# Designing a nanobody against an Enterococcus faecium Kazal-like protein

The target is a Kazal-like domain-containing protein from Enterococcus faecium, possibly represented here by a single domain.

Target sequence: MFSNRECFWGRYQIPINQFNQKHCWPPTYIRCDCSELAKHQYCRKNGHYYDTYIWQCSNCRNQYRLIKGTTNFEKIK

Starting nanobody, numbered sequentially rather than by an antibody scheme: QVQLQESGGGLVQAGGSLRLSCVASGRVPEDFSVVWFRQAPGKERKFVAAIDPIRTLIAESVKGRFTISRDNAKNTVHLQMNSLKPEDTAVYYCHSDDDDTKEDYWGKGTQVTVSS

Modelled complex:
Amino acid sequence: MFSNRECFWGRYQIPINQFNQKHCWPPTYIRCDCSELAKHQYCRKNGHYYDTYIWQCSNCRNQYRLIKGTTNFEKIK
Amino acid sequence: QVQLQESGGGLVQAGGSLRLSCVASGRVPEDFSVVWFRQAPGKERKFVAAIDPIRTLIAESVKGRFTISRDNAKNTVHLQMNSLKPEDTAVYYCHSDDDDTKEDYWGKGTQVTVSS
Repeated sequence: MFSNRECFWGRYQIPINQFNQKHCWPPTYIRCDCSELAKHQYCRKNGHYYDTYIWQCSNCRNQYRLIKGTTNFEKIK
Repeated sequence: QVQLQESGGGLVQAGGSLRLSCVASGRVPEDFSVVWFRQAPGKERKFVAAIDPIRTLIAESVKGRFTISRDNAKNTVHLQMNSLKPEDTAVYYCHSDDDDTKEDYWGKGTQVTVSS
């Protein structure tokens, strides 16, 4: 199994699987438990963008974090 | 909403180079991203390259020949295509999405034709 969640680049545009993972990882979106998409979050600090490693759904506001060293996500708050 | 416009396509000999541009206008998100796709006649649309504020992605079939870059001041993304081959012939589309509005935006496409 590649990931515990459906993963995409763009809104449903490029499904990410074990065969194209190195071209498209990390995803811009993952499937949220509410069936909408959670978007990869960045923060801007001192003119620079930083990866937060958090995906957040704009519909239900659930948050997910990429588990280090894996392609799996854990739900947080 | 966002409008996307591609430019820079044309006819080029094999081995040549082209530089495509995707200009975003309208209500452009600060963290906007662009995905380049291409579609040859009778074929499915295929991923080529993508960029967002922190990363770039390049399809394996064009890695080492194509590069992608972002000009934040102009809301423009460029696709530099070097060492072009006839198999790169396609209409190239840029795509973006906006999670706030749940919408996908597509440009009208720019034709790239690589002659042997």

All structures and binding effects described here are model predictions, not experimental findings.

## CDR1, CDR2 and the target's aromatic side chains

The first design combines I54Y and L57K, and predicted binding is weaker. In the starting nanobody's CDR2, I54 rests against target Y42, Y49 and D51, while L57 lies against target W9 and C24. Tyrosine may be too bulky for the first site, or lysine too polar for the second, but the variant has no reliable pose in which to check. The starting sequence remains the working design.

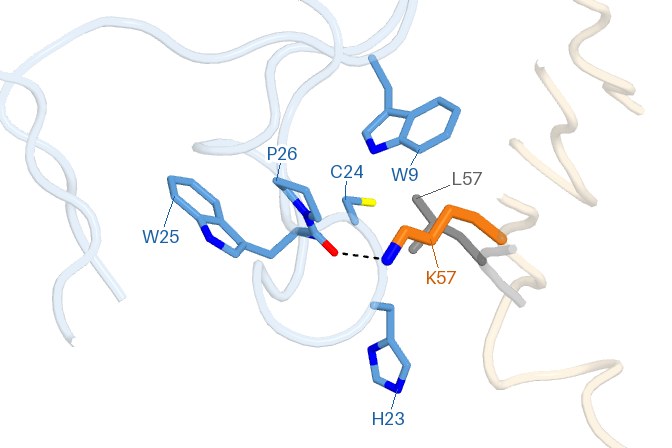
L57K near target W9, H23, C24, W25 and P26, with the old side chain in gray, the new one in orange and target residues in blue. Here and below, any dashes link polar atoms that lie close in one sampled model; the description keeps to bonds found in a majority of the models.

With P53S and L57D, predicted affinity decreases sharply. Binder P53 normally touches target Y42 and Y49, so both changes put polar groups where hydrocarbon meets aromatic rings. No dependable pose emerges, though a loss of hydrophobic contact is a plausible cause. Neither change is kept.

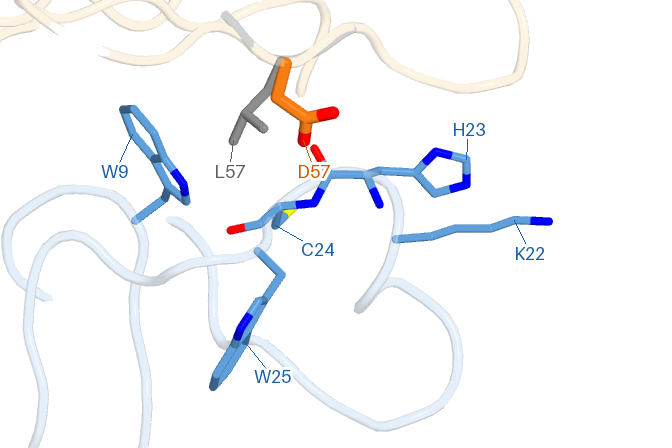
L57D, laid onto the earlier design's pose, near target W9, C24 and W25.

Pairing V35L with P53L makes predicted binding much stronger. In CDR1, valine touches only target W9, whereas the longer leucine also reaches G10, Q13 and I14. Binder L53 keeps proline's partners, target Y42 and Y49, although a backbone hydrogen bond between binder E30 and target Y49 disappears. Fuller packing around target W9 is a likely contributor, but the two changes are not tested separately. Both enter the working design.

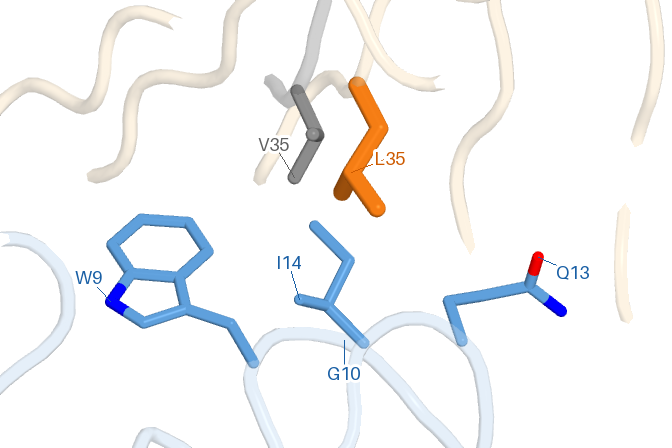
V35L beside target W9, G10, Q13 and I14.

The combination of E30L and L53F is computed to be unfavorable. Binder E30 forms a salt bridge with target R44 and a hydrogen bond with Y49; leucine can supply neither and finds no stable contact. Binder F53 meets the same two tyrosines as before, but binder I54 loses target Y49, and binder E60 loses its hydrogen bond to target H23. Lost polar bonds or crowding by the new ring could be responsible, and the pair is dropped.

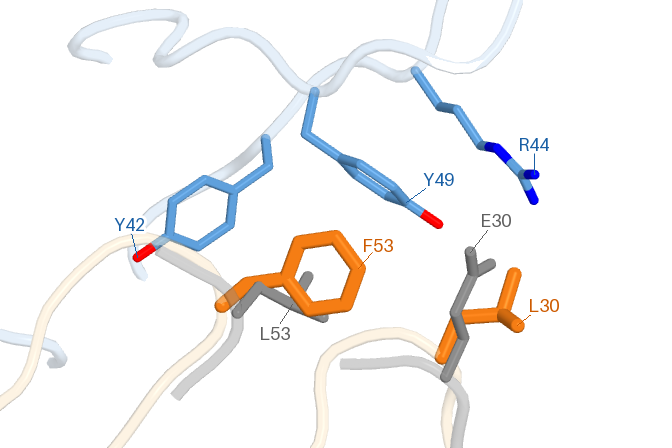
L53F and E30L with target Y42, R44 and Y49.

For E30Y with R55L, the predicted effect is strongly negative. Besides giving up the salt bridge at binder position 30, this design removes R55 of CDR2, which lies against target W9 and P26 and hydrogen-bonds to H40 and Y42. Leucine has no polar tip for such bonds, which may matter, although the model cannot place the variant with confidence. The working design stands.

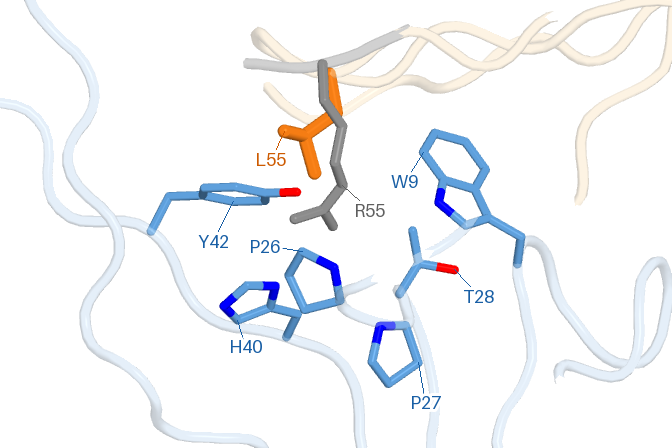
R55L, overlaid on the earlier pose, among target W9, P26, H40 and Y42.

## CDR3 and its partner loops

The next design makes the reversion L35V together with K102R, and predicted affinity decreases greatly. Valine only grazes target W9, surrendering leucine's wider reach. In CDR3, K102 lies against target R11 and hydrogen-bonds to S58, but arginine retains just a glancing contact with R11. The interface also shifts: binder H95 trades target Q13 for Y12, new contacts form at target Q21, and those at Y49 and H23 are partly lost. This fits a role for binder L35 without isolating it, so L35 and K102 both stay.

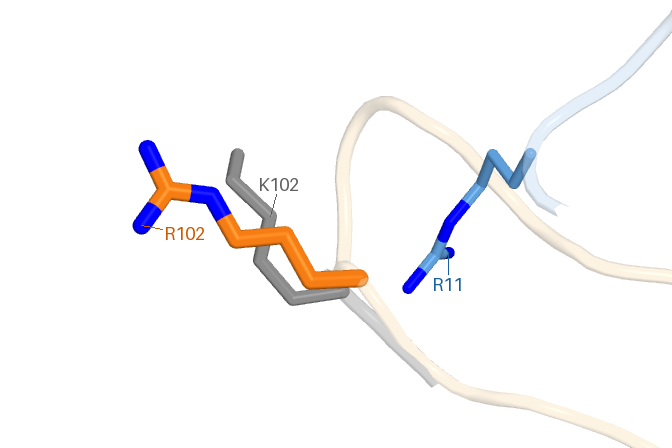
K102R beside target R11, with the old binder laid onto the new pose.

Together, I54L and D97Q are predicted to be very harmful. Binder D97, in CDR3, sits against target R11 and Y29, hydrogen-bonding to the backbone of the first and to the second. Glutamine is longer and neutral, and may not reproduce that geometry. Leucine, meanwhile, branches differently from binder I54 against target Y42 and Y49. With no trustworthy pose to distinguish these explanations, both changes are set aside.

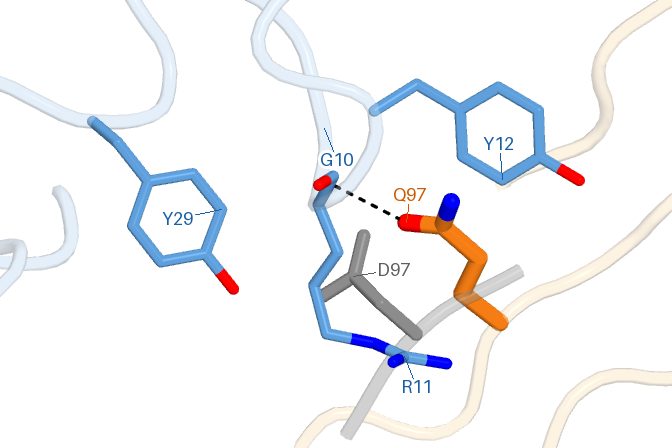
D97Q near target G10, R11, Y12 and Y29.

Changing two CDR2 neighbors, I51D and D52L, gives much weaker predicted binding. Binder I51 only brushes target W9, but binder D52 lies against that ring and hydrogen-bonds to target Y42. Leucine cannot make this side-chain bond, and a charge at binder position 51 may disturb the loop's support. The variant's placement is uncertain, and the working design is unchanged.

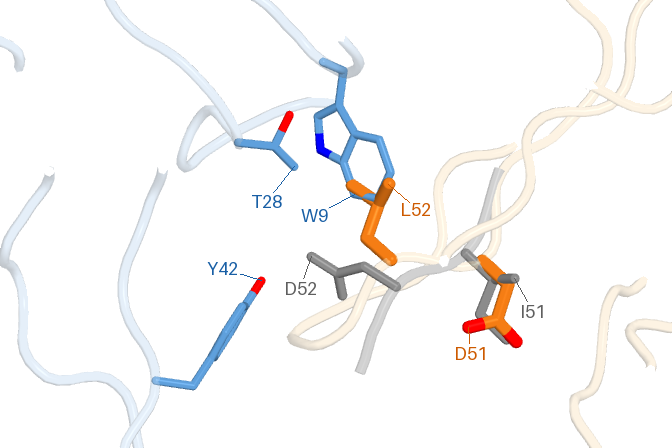
D52L and I51D, superimposed on the earlier pose, with target W9, T28 and Y42.

I51W with R55I is computed to be highly unfavorable. Like leucine before it, isoleucine at binder position 55 cannot replace arginine's hydrogen bonds to target H40 and Y42. Tryptophan also adds considerable bulk at a position that scarcely meets the target. Either could upset CDR2, but no convincing pose is found, and neither is retained.

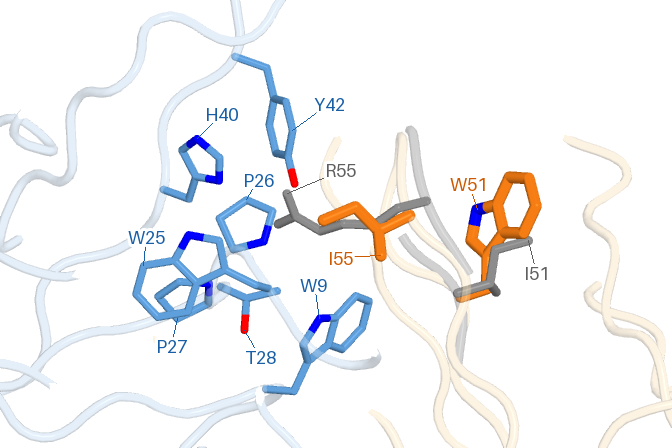
R55I and I51W, placed on the earlier pose, near target W9, P26, H40 and Y42.

When I51T accompanies K102W, predicted affinity decreases steeply. A rigid tryptophan may fit poorly where the flexible binder K102 runs along target R11 to reach S58. The pose is again unresolved, and the pair is discarded. Aspartate, tryptophan and threonine at binder position 51 have each accompanied a large predicted loss, hinting that isoleucine supports the nanobody's own structure, though each comes with a second change.

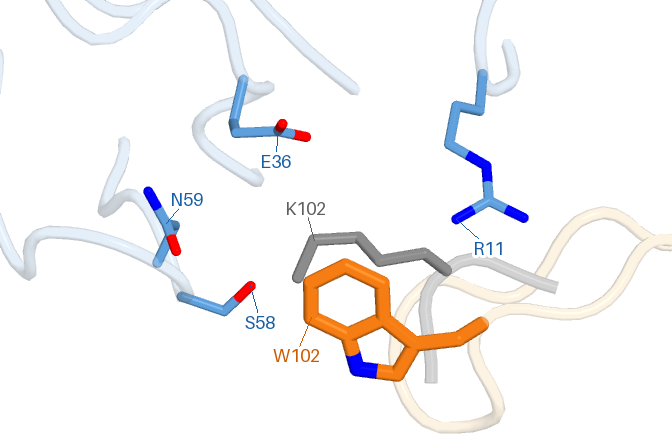
K102W near target R11, E36, S58 and N59.

## The target's H23 to P26 loop and neighboring sites

For L57W with E103R, the predicted effect is positive. Binder L57 touches target W9, H23 and C24 in the working design. Tryptophan keeps these, extends to target W25 and hydrogen-bonds to its backbone. Binder R55 rearranges, giving up target W9, H40 and Y42 for a salt bridge with target D51. Position 103, in CDR3, makes no lasting contact with either side chain, so the contacts point toward CDR2, although the charge reversal could act indirectly. Both changes are carried forward.

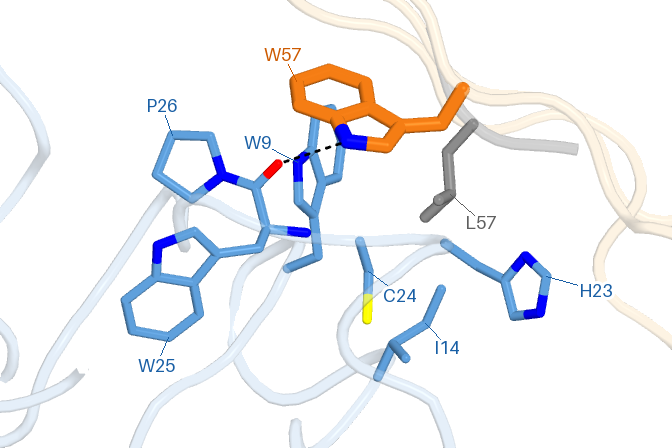
L57W among target W9, H23, C24, W25 and P26.

L35M and D99E together leave predicted binding much weaker. Binder D99, in CDR3, forms a salt bridge with target R11, hydrogen-bonds to S58 and touches Y29 and K39. Glutamate has the same charge but keeps only the K39 contact, suggesting that length matters here. Methionine retains target W9 while exchanging Q13 for G10. Binder D97 also loses its bond to the target R11 backbone, and binder W57 its packing against target W25. The working design keeps L35 and D99.

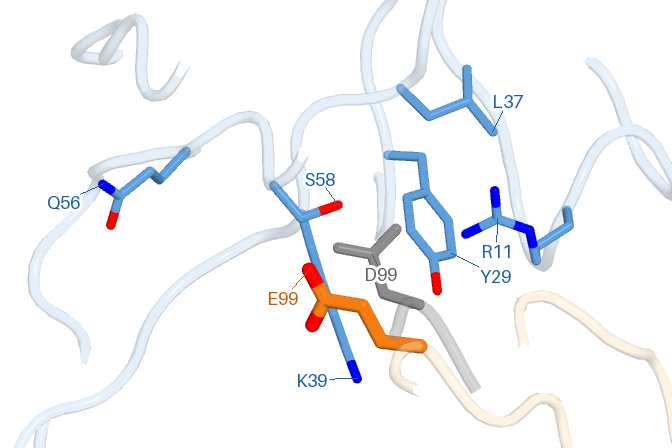
D99E with target R11, Y29, K39 and S58.

Combining I54V with D104G is predicted to be severely harmful. Valine is one carbon smaller than binder I54 and may cover target Y42, Y49 and D51 less fully. Binder D104 has only marginal contact with target R11 and Q13, but glycine could loosen CDR3. The model settles on no reliable pose, so the cause stays open and neither change is adopted.

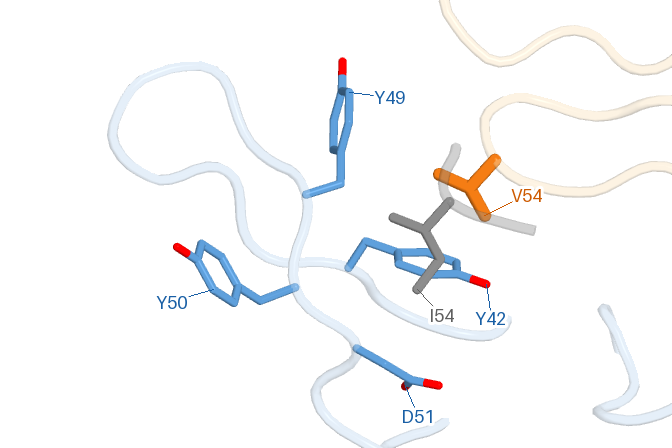
I54V beside target Y42, Y49, Y50 and D51.

With R55Y and the reversion W57L, predicted affinity increases. Binder Y55 keeps arginine's contact with target P26 and replaces the salt bridge to target D51 with packing and a hydrogen bond. Binder L57 retreats to target W9 and C24, and binder E60 no longer rests against target H23. The predicted gain despite these losses suggests that tyrosine suits the site, perhaps because it offers both a ring and a polar tip, which leucine and isoleucine lack. The pair joins the working design.

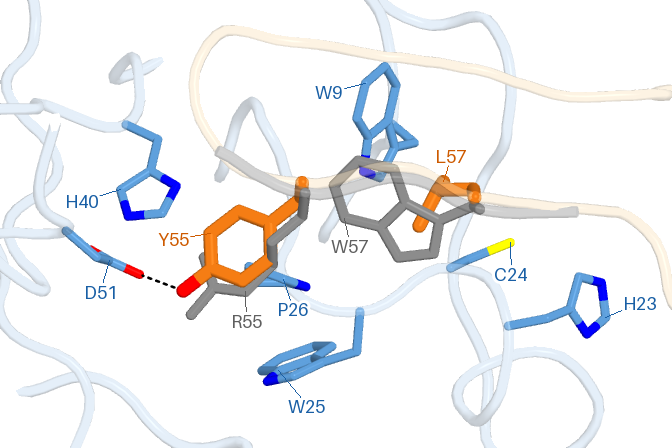
W57L and R55Y with target W9, C24, W25, P26 and D51.

The pairing of I54P and I58V is computed to be strongly unfavorable. Binder I54 now spans target Y42, Y49, Y50 and D51, whereas binder I58, also in CDR2, only skims target H23. Proline would shorten the reach of position 54 and constrain its backbone, a plausible explanation that the uncertain pose cannot confirm. Both isoleucines remain.

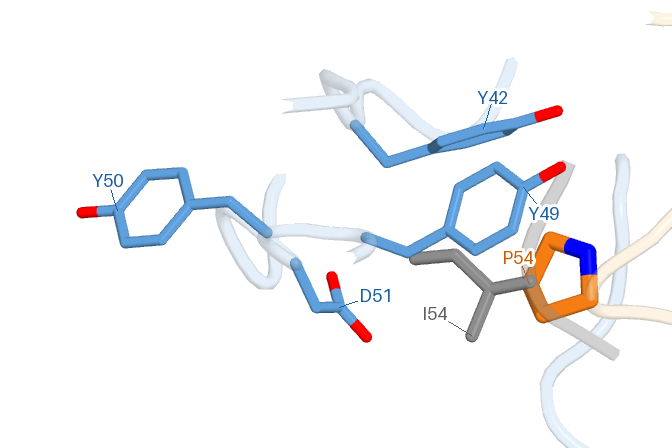
I54P near target Y42, Y49, Y50 and D51.

For S33K with D99T, predicted binding is far weaker. In CDR1, lysine reaches target T28, where serine has no persistent contact. Binder T99 hydrogen-bonds to target Y29 and touches L37, but loses aspartate's links to R11, K39 and S58. New contacts appear, including a salt bridge between binder D100 and target K39, while binder L35, H95 and D97 lose packing on target I14, Q13 and Y29, respectively. As with glutamate, losing the links to target R11 and S58 may be costly. The pair is not kept.

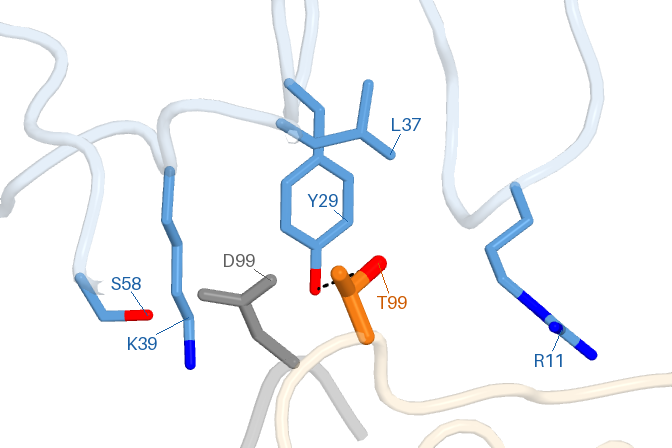
D99T with target R11, Y29, L37, K39 and S58.

## What the predictions favor at this interface

The best design overall carries V35L, P53L, R55Y and E103R. Its predicted binding is much stronger than that of the starting nanobody, and its interface is modelled with confidence.

Final sequence: QVQLQESGGGLVQAGGSLRLSCVASGRVPEDFSVLWFRQAPGKERKFVAAIDLIYTLIAESVKGRFTISRDNAKNTVHLQMNSLKPEDTAVYYCHSDDDDTKRDYWGKGTQVTVSS

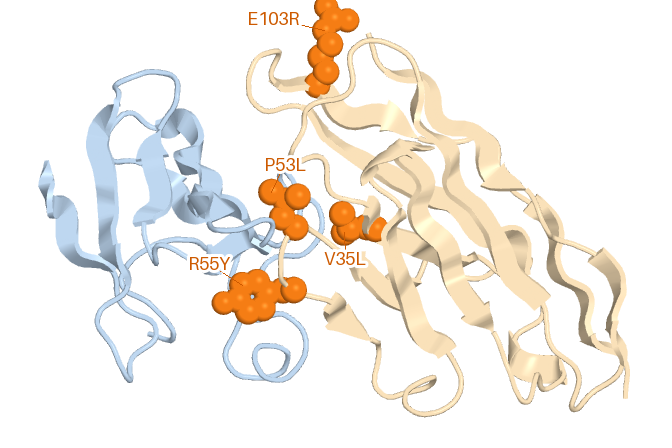
The final complex, with the target in pale blue, the binder in pale orange and side chains that differ from the start as orange spheres.

The predictions favor hydrophobic coverage of target W9 and its neighbors, supplied by binder L35, A50 and L57, with F47 against target I14. Binder position 57 also accommodates tryptophan. Target Y42 and Y49 favor aliphatic partners, binder L53 and I54, alongside a hydrogen bond from binder D52 to Y42. Binder position 55 suits a large side chain with a polar tip, such as tyrosine, reaching target P26 and D51.

The polar part of the site favors short acidic residues: binder D97 and D99 at target R11 and Y29, and binder D31 at target K39. Binder D99 and K102 hydrogen-bond to target S58, and binder E30 to target Y49. Binder R103 has no demonstrated role of its own.

Because every change is tested in a pair, the cautions are provisional. The predictions argue against charge at binder position 57, purely aliphatic residues at 55, shrinking L35, and replacing I51, D52 or K102. They also discourage seemingly conservative swaps at binder I54, D97 and D99, where exact shape and length appear to matter.